A tyrosine on a strand, flanked by a valine and a threonine, is the landmark of this site on the (S)-ureidoglycine aminohydrolase cupin domain-containing protein from Cantharellales. The binder is an antibody Fv. All structures and binding effects here are computed, not measured, and may be mistaken.

Target: MRGGQLTISWLRITLIAIKLPVTNQINAGAQANFPLPNIGPGAALDDVFTSKDEDKPISGGLFTMVKADEPLVYTYGYHELKIILEGEIHLEDAAKPGEVIKAKAGDVLRIEKGTTVKFTSPTQGKGV

Starting Fv: VH: QVQLQESGPGLVKPSETLSLTCTVSGFSRRLLNVHWVRQAPGKGLEWLGVISKFGKADYNTPFTSRLTISVDTSKNQFSLKLSSVTAADTAVYYCARELVQGLEHWGQGTLVTVSS VL: EIVLTQSPDFQSVTPKEKVTITCRASQSVLLNLHWYQQKPDQSPKLLIKHVSQLQSGIPSRFSGSGSGTDFTLTINSLEAEDAATYYCQQNYSTKSTFGQGTKLEIK

Computed backbone of the complex, before any changes:
Amino acid sequence: MRGGQLTISWLRITLIAIKLPVTNQINAGAQANFPLPNIGPGAALDDVFTSKDEDKPISGGLFTMVKADEPLVYTYGYHELKIILEGEIHLEDAAKPGEVIKAKAGDVLRIEKGTTVKFTSPTQGKGV
Amino acid sequence: QVQLQESGPGLVKPSETLSLTCTVSGFSRRLLNVHWVRQAPGKGLEWLGVISKFGKADYNTPFTSRLTISVDTSKNQFSLKLSSVTAADTAVYYCARELVQGLEHWGQGTLVTVSS
Amino acid sequence: EIVLTQSPDFQSVTPKEKVTITCRASQSVLLNLHWYQQKPDQSPKLLIKHVSQLQSGIPSRFSGSGSGTDFTLTINSLEAEDAATYYCQQNYSTKSTFGQGTKLEIK
Repeated sequence: MRGGQLTISWLRITLIAIKLPVTNQINAGAQANFPLPNIGPGAALDDVFTSKDEDKPISGGLFTMVKADEPLVYTYGYHELKIILEGEIHLEDAAKPGEVIKAKAGDVLRIEKGTTVKFTSPTQGKGV
Repeated sequence: QVQLQESGPGLVKPSETLSLTCTVSGFSRRLLNVHWVRQAPGKGLEWLGVISKFGKADYNTPFTSRLTISVDTSKNQFSLKLSSVTAADTAVYYCARELVQGLEHWGQGTLVTVSS
Repeated sequence: EIVLTQSPDFQSVTPKEKVTITCRASQSVLLNLHWYQQKPDQSPKLLIKHVSQLQSGIPSRFSGSGSGTDFTLTINSLEAEDAATYYCQQNYSTKSTFGQGTKLEIK
């Protein structure tokens, strides 16, 4: 009777003793509602979630721009993938002046570690 | 608004370990990279190292064997430990926060004297 | 290691004059060059980020220019309160460095 009794007792112990930690999370409505601190000329940015992996950490966050008199200048110490959710955001590699990438909603960007990028928007934009 | 404050013993004996804490208040999750910078009396600024919010640190090359920078994200506390100190390590020690690639916010600094 | 060399080390200046401080990098740092002011017994304060971007609350008499290896901080019409030590800093490398500093005093 070991299997039958263990099955019942195991199921009770499993239901009571095993509270599986739920590490999956949601920030509902974040695109519209997540507060972003200003970080520079017409720019706001923050992380929504960051992994705790020491070897290969990943952050997901939101970035906004409005039209401003100066670009946001940023040098990447990491690789980044970005999708534009709203409006448009323009990127210029400081090492390749005049070559402007004009990204709009739905576009996906790959930004390489070691590049210095000037970010602008002619109107406004949001990405993740 | 972000504020940083260094704390720790002002006097450390030669050959011992200098230990400092930087407490950061006010915050943004993404932008919490903390640097340590020191300044010997009458001298210029010397960059010691940086730690990211992930706990990943990088150090100025001469200090890689003696310096440890760590973070306790639950307390927004950043620590510096410098082992085997000598009189040459006497300095004002600053912590500073990098927001967007400048050191935008600095603590007031704390003087550490290495003396017998 | 990226070495930043400032010039001059020291300058005694008259109020209202134009002051120019240079910073030369041992290799290109693109736009990753920043300027700080440190008054006696105070923490450093960020003046200019990314060569030329003046920080909020910093008077417009301060300006920066340059690119690559050669950079300049300019103070137009020096004020008495500008007596301080000025540092350039690069963060093009993951290991940041500071220049040796330029001390300005009022004549």

Numbering is sequential along each chain. Binder residues carry VH or VL; all others belong to the target. Each mutant is built on and compared with the baseline, the best design so far.

Is VH p.Arg30Leu + VH p.Gln101Phe predicted to be a poorer binder than the starting baseline?

Result: Yes, poorer. VH Arg30 lies against Leu45, Asp46 and Asp47, while VH Gln101 rests on Tyr74 and Thr75 and hydrogen-bonds to the Thr75 backbone. A phenylalanine side chain cannot make that bond, but the mutant has no reliable modelled placement, so the cause stays open.

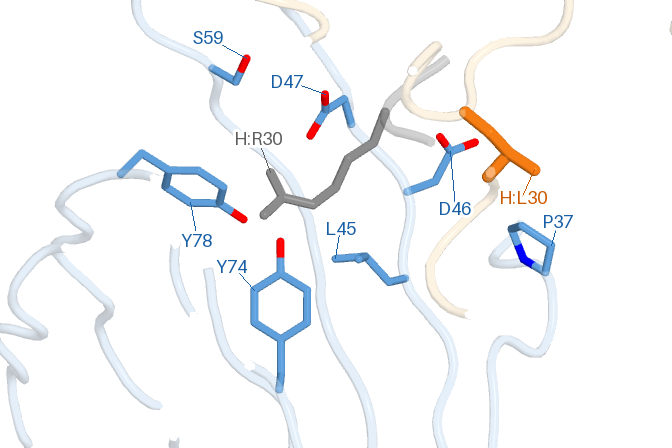
VH p.Arg30Leu is shown with the old side chain gray, the new one orange, and target residues including Leu45, Asp46 and Asp47 blue. Here and below, any dashes link polar atoms that lie close in one sampled model; the description keeps to bonds found in a majority of the models.

Does VH p.Val100Pro + VH p.Gln101Asn improve predicted binding?

Result: Yes, and this becomes the baseline. The proline keeps the valine's contacts with Ile39 and Tyr74, and the shorter amide keeps the glutamine's packing and Thr75 backbone bond. VH Leu99 now reaches Ile39, and VL Gln53 reaches Glu70. A stiffer, more compact CDR-H3 may seat better, though neither edit is tested alone.

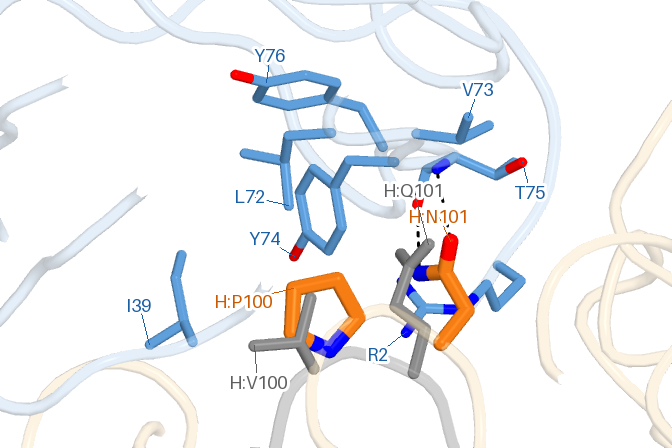
VH p.Val100Pro + VH p.Gln101Asn is shown beside Ile39, Tyr74 and Thr75.

Is predicted binding preserved in VH p.Arg30Gly + VH p.Leu31Ser + VL p.Tyr92Phe?

Result: No, it is reduced. VH Gly30 trades the arginine's packing for a backbone hydrogen bond to Asp46. VH Ser31 gives up the leucine's contact with Leu45 and only grazes Asp46 and Asp47, while either ring at VL 92 remains peripheral. Lost hydrophobic packing is a plausible cost.

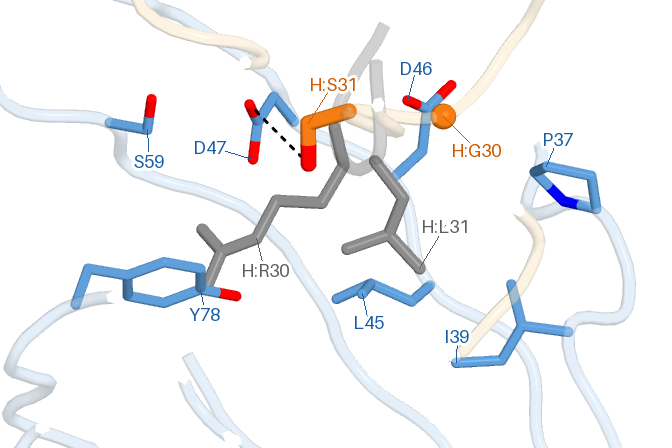
VH p.Arg30Gly + VH p.Leu31Ser is shown near Leu45, Asp46 and Asp47.

Any predicted binding penalty from VH p.Arg29Lys + VH p.Leu31Ser + VH p.Lys53Leu?

Result: Yes, a large one. VH Arg29 only brushes the target, but VH Leu31 covers Leu45 and VH Lys53 forms a salt bridge with Asp47. The mutant cannot be placed with confidence; removing a hydrophobic contact and a charge pair together may be responsible.

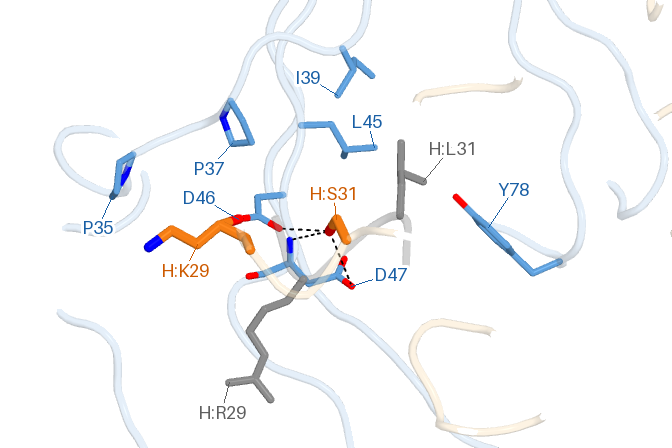
VH p.Arg29Lys + VH p.Leu31Ser appears with Pro37, Leu45 and Asp46.

Is VH p.Arg30Gly + VL p.Thr94Leu predicted to bind more strongly?

Result: No, it appears comparable, and the baseline stays. VL 94 makes no lasting contact either way. The Fv shifts: the VH Gly30 backbone bonds to Asp46, VH Ser28 bonds to the Leu45 backbone, and VH Leu31 reaches Tyr74. These gains may offset the arginine's lost packing.

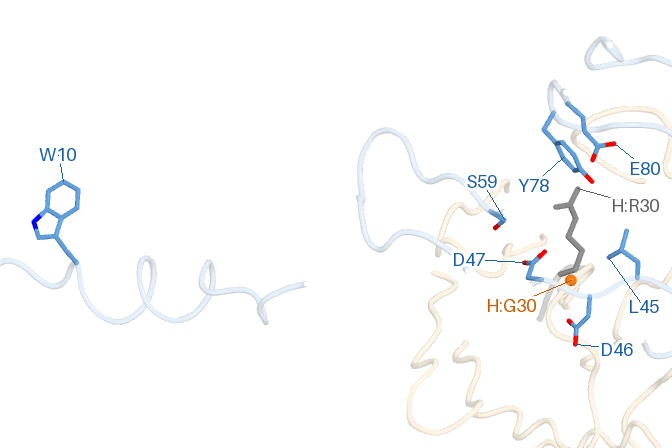
VH p.Arg30Gly appears with Leu45, Asp46 and Asp47.

Is VH p.Phe54Trp + VH p.Glu98Asp expected to be a poorer binder than the baseline?

Result: Yes, far poorer. VH Phe54 sits on Pro57 and Ile58, whereas tryptophan meets Pro57 and Tyr78. The Fv moves, gaining some VL contacts but separating VL Leu31 from Val73 and VL Gln53 from Glu70. The larger ring may force this shift, although VH 98, without steady target contact, could act indirectly.

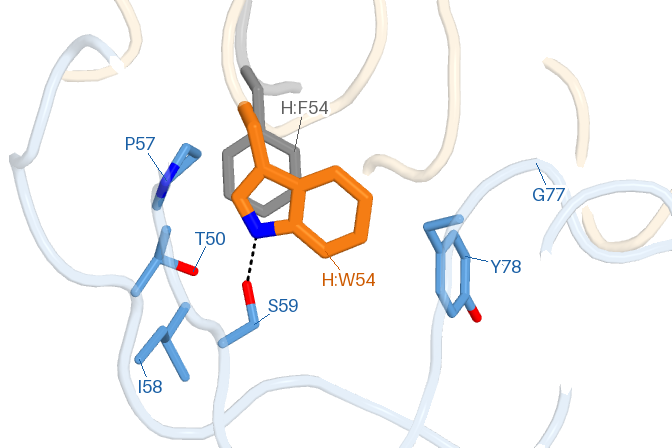
VH p.Phe54Trp is drawn with Pro57, Ile58 and Tyr78.

Does VH p.Gly55Arg + VL p.Asn32Ser improve modelled binding?

Result: Yes, and both edits are carried forward. Where glycine had no stable contact, VH Arg55 lies along Lys52 and hydrogen-bonds to its backbone. VH Phe54 adds Ser59, and VL Leu30 adds Ala95. These gains seem to outweigh the hydrogen bond to Thr75 lost with the shorter VL Ser32.

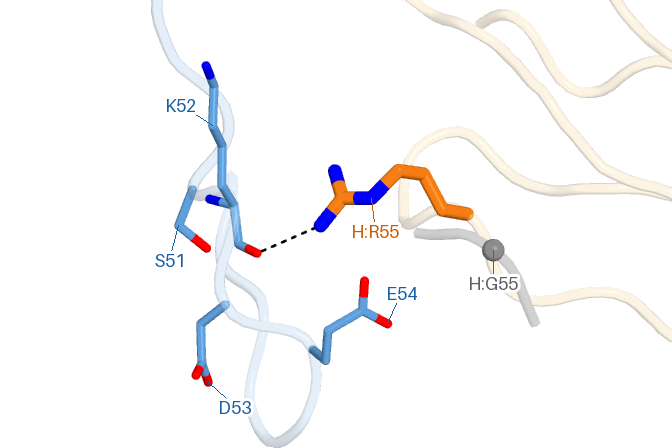
VH p.Gly55Arg is drawn with Lys52, Asp53 and Glu54.

Is computed binding preserved in VH p.Leu31Phe + VL p.Leu31Gln + VL p.Ser32Phe?

Result: No, it falls sharply. In the baseline, VH Leu31 meets Leu45, VL Leu31 nestles among Val73, Ala94 and Lys118, and VL Ser32 skims Thr75. Glutamine may suit its largely nonpolar patch poorly, and the rings may crowd, but no dependable complex emerges to check this.

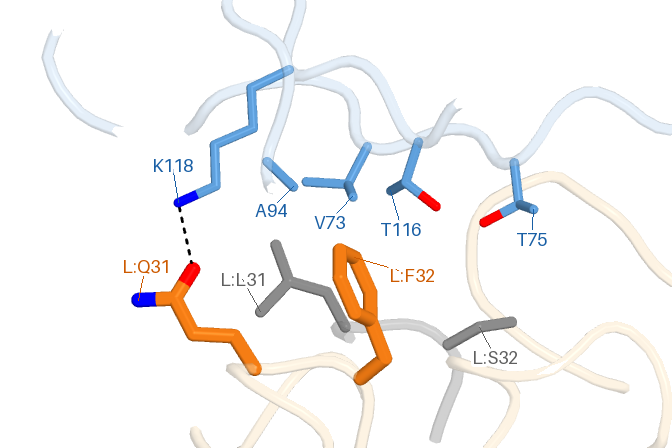
VL p.Leu31Gln + VL p.Ser32Phe is shown near Val73, Thr75 and Ala94.

Any expected binding penalty from VL p.Leu30Phe + VL p.Leu31Gly?

Result: Yes, a heavy one. VL Phe30 extends the leucine's Ala95 contact to Ala94, but VL Gly31 abandons Val73, Ala94 and Lys118, and VH Arg55 lets go of Lys52. New contacts from VL His50, VL Gln53 and VL Tyr92 do not compensate, suggesting that the space VL Leu31 occupies needs filling.

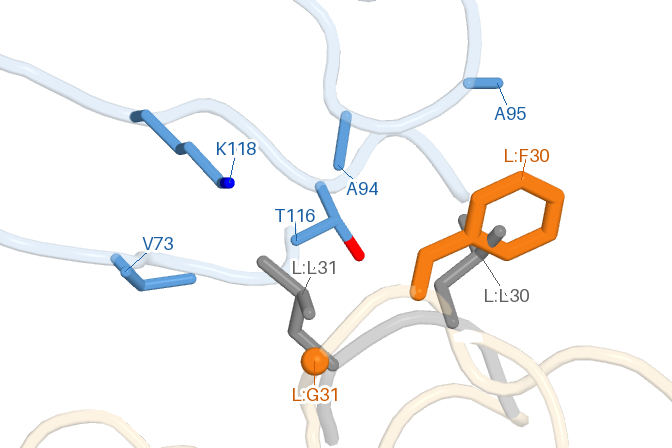
VL p.Leu30Phe + VL p.Leu31Gly appears with Val73, Ala94, Ala95 and Lys118.

Is VH p.Leu31Asn + VH p.Leu99Arg + VL p.Leu31Lys predicted to bind more strongly?

Result: No, it appears much weaker. These leucines cover Leu45, Ile39 and the Val73 patch, respectively. Burying polar or charged groups there is probably costly, although the mutant's placement is too uncertain to single out an edit.

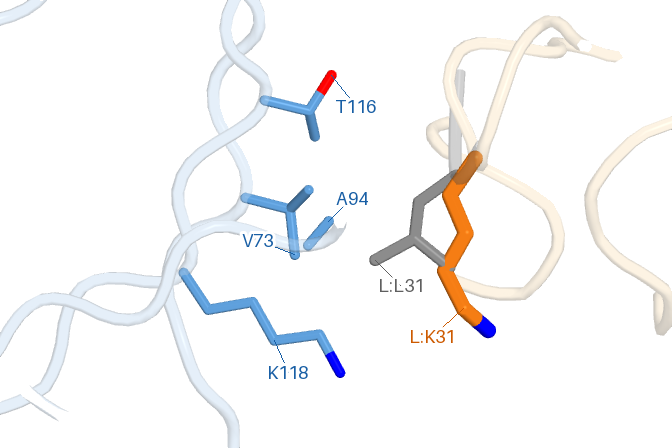
VL p.Leu31Lys appears with Val73, Ala94 and Lys118.

Is VH p.Ser28Gly + VH p.Arg30Gly + VL p.Ser32Thr modelled as a poorer binder than the baseline?

Result: No, a better one, and it becomes the baseline. VL Thr32 hydrogen-bonds to Thr75, which serine only skimmed. VH 28 stays marginal. VH Gly30 gives up the arginine's Asp46 packing and Asp47 backbone bond, but its backbone and that of VH Arg29 now bond to Asp46, while VH Leu31 adds Ile39 and Tyr74. The glycines may let CDR-H1 settle closer, though the credit belongs to the edits as a set.

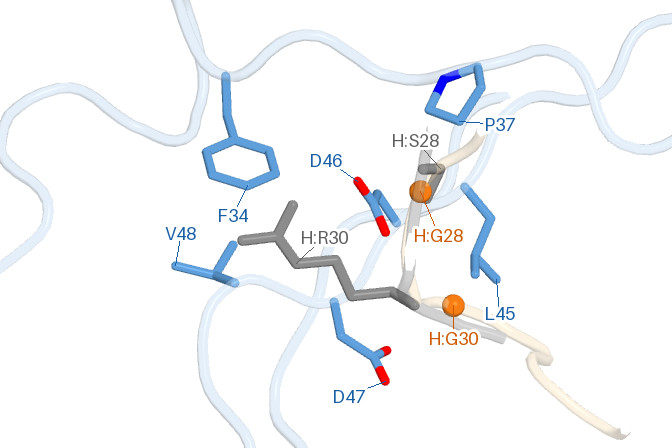
VH p.Ser28Gly + VH p.Arg30Gly is drawn with Pro37, Asp46 and Asp47.

Does VL p.Thr32Tyr + VL p.His50Glu improve predicted binding?

Result: No, it makes it far worse. VL Thr32 bonds to Thr75, while VL His50 leans on Val73 and bonds to its backbone. Tyrosine may be too bulky and glutamate a poor substitute for the ring, but the mutant's contacts cannot be modelled reliably.

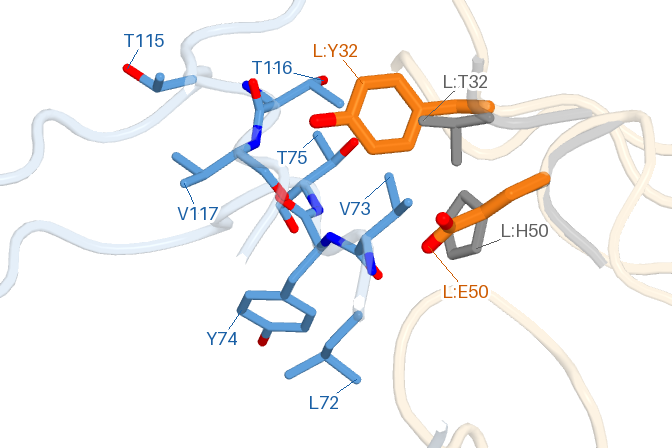
VL p.Thr32Tyr + VL p.His50Glu is overlaid on the baseline's pose beside Val73 and Thr75.

Is modelled binding preserved in VH p.Gly30His + VH p.Leu31Tyr?

Result: Yes, essentially, and the baseline stands. VH 29 and VH 30 lose their backbone bonds to Asp46, leaving the histidine in glancing contact. VH Tyr31 keeps Leu45 but not Ile39 or Tyr74. The contacts do not explain why this is tolerated.

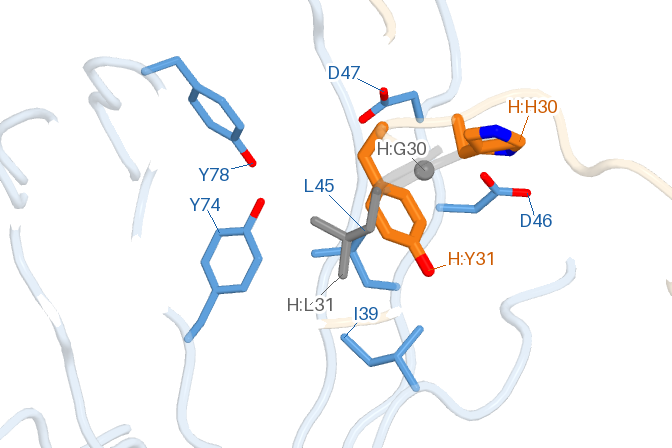
VH p.Gly30His + VH p.Leu31Tyr is shown near Ile39, Leu45 and Asp46.

Any computed binding penalty from VH p.Arg55Leu + VL p.His50Met?

Result: Yes, a large one. VH Arg55 by now only grazes Lys52 and Glu54, and leucine loses even that. VL Met50 still touches Val73 but lacks histidine's bond to the target backbone, and VL Leu31 slips off Lys118. The missing bond is a plausible cause, though not isolated.

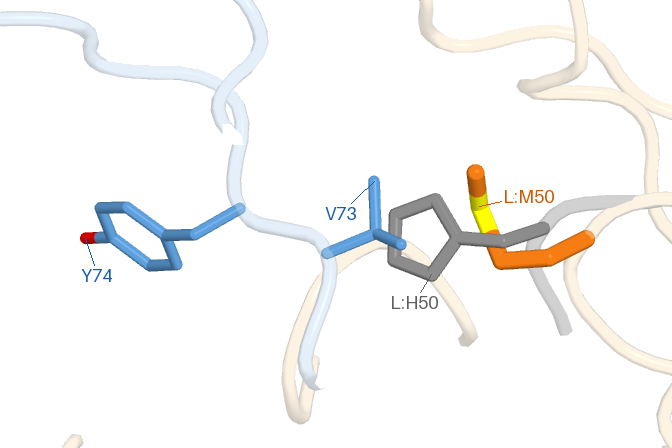
VL p.His50Met is shown beside Val73 and Tyr74.

Is VL p.Ser52Ala + VL p.Tyr92Phe predicted to bind more strongly?

Result: No, it appears comparable and is not kept. Before and after, VL 52 just brushes Glu70, and VL 92 skims Thr75, Gly114 and Thr116. Each edit removes a hydroxyl that apparently contributes little at the rim.

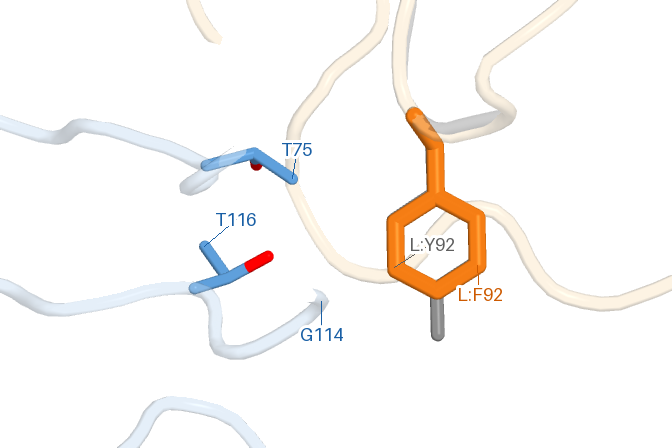
VL p.Tyr92Phe appears with Thr75, Gly114 and Thr116.

Is VH p.Asn101Gln + VL p.Ser52Met expected to be a poorer binder than the baseline?

Result: Yes, much poorer. VH Gln101 retains the asparagine's packing on Tyr74 and Thr75 and its backbone bond, and VL Met52 loses only a faint touch on Glu70. These contacts do not account for the drop, though the longer amide might fit awkwardly beside VH Pro100.

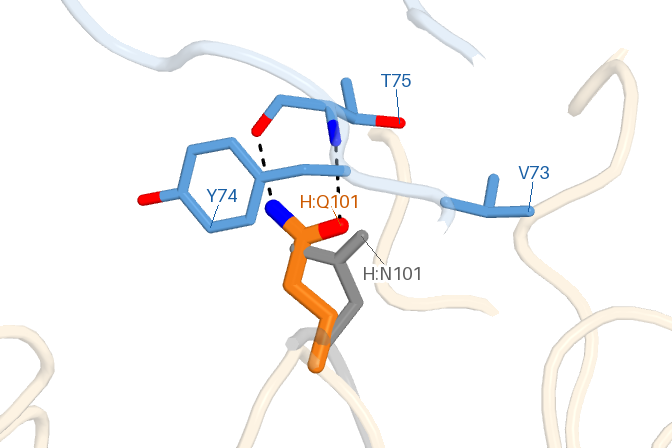
VH p.Asn101Gln is drawn with Val73, Tyr74 and Thr75.

Does VH p.Gly28Leu + VH p.Phe54Leu + VH p.Lys56Ser improve computed binding?

Result: No, it makes it worse. VH Leu28 has no steady partner, VH Leu54 exchanges Ile58 for Thr50, and VH Ser56 loses the lysine's bond to the Glu54 backbone. VH Arg29 finds new contacts at the expense of its Asp46 bond, while VH Leu31 leaves Tyr74 and VH Leu99 leaves Ile39. The cost may be spread across several loops.

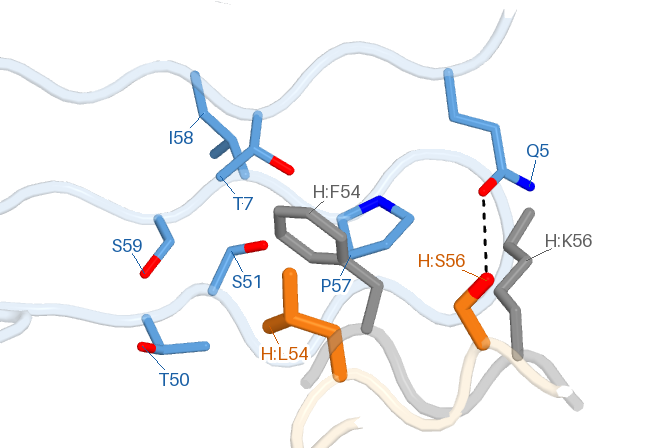
VH p.Phe54Leu + VH p.Lys56Ser is drawn with Thr50, Pro57, Ile58 and Ser59.

The best design overall, predicted to bind far better than the start, carries VH p.Ser28Gly + VH p.Arg30Gly + VH p.Gly55Arg + VH p.Val100Pro + VH p.Gln101Asn + VL p.Asn32Thr.

Final Fv: VH: QVQLQESGPGLVKPSETLSLTCTVSGFGRGLLNVHWVRQAPGKGLEWLGVISKFRKADYNTPFTSRLTISVDTSKNQFSLKLSSVTAADTAVYYCARELPNGLEHWGQGTLVTVSS VL: EIVLTQSPDFQSVTPKEKVTITCRASQSVLLTLHWYQQKPDQSPKLLIKHVSQLQSGIPSRFSGSGSGTDFTLTINSLEAEDAATYYCQQNYSTKSTFGQGTKLEIK

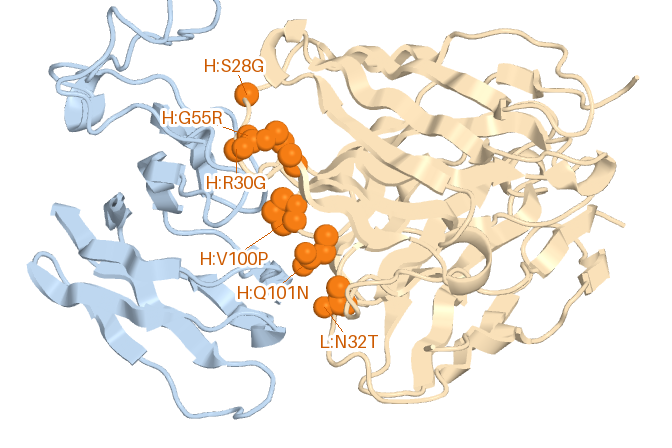
The whole complex shows the target pale blue, the binder pale orange, and side chains that differ from the start as orange spheres.

The predictions favor a binder that grips the strand around Tyr74 with compact hydrogen-bonding side chains: VH Asn101 and VL Thr32 at Thr75, and VL His50 at Val73. Around these they favor nonpolar cover, with VH Leu31, VH Leu99 and VH Pro100 over the Ile39, Leu45 and Tyr74 surface, VH Phe54 on Pro57 and Ile58, and VL Leu31 between Val73 and Ala94. The acidic pair is met by CDR-H1 backbone at Asp46 and a positive charge, VH Lys53, at Asp47.

VH 30 tolerates some variety, and the hydroxyls at VL 52 and VL 92 look dispensable. Because the edits come in groups, the warnings are inferences: the predictions disfavor small polar residues at VH 31, glycine or polar residues at VL 31, aromatic rings at VL 32, side chains larger than asparagine at VH 101, and giving up VH Lys53, VH Phe54 or VL His50.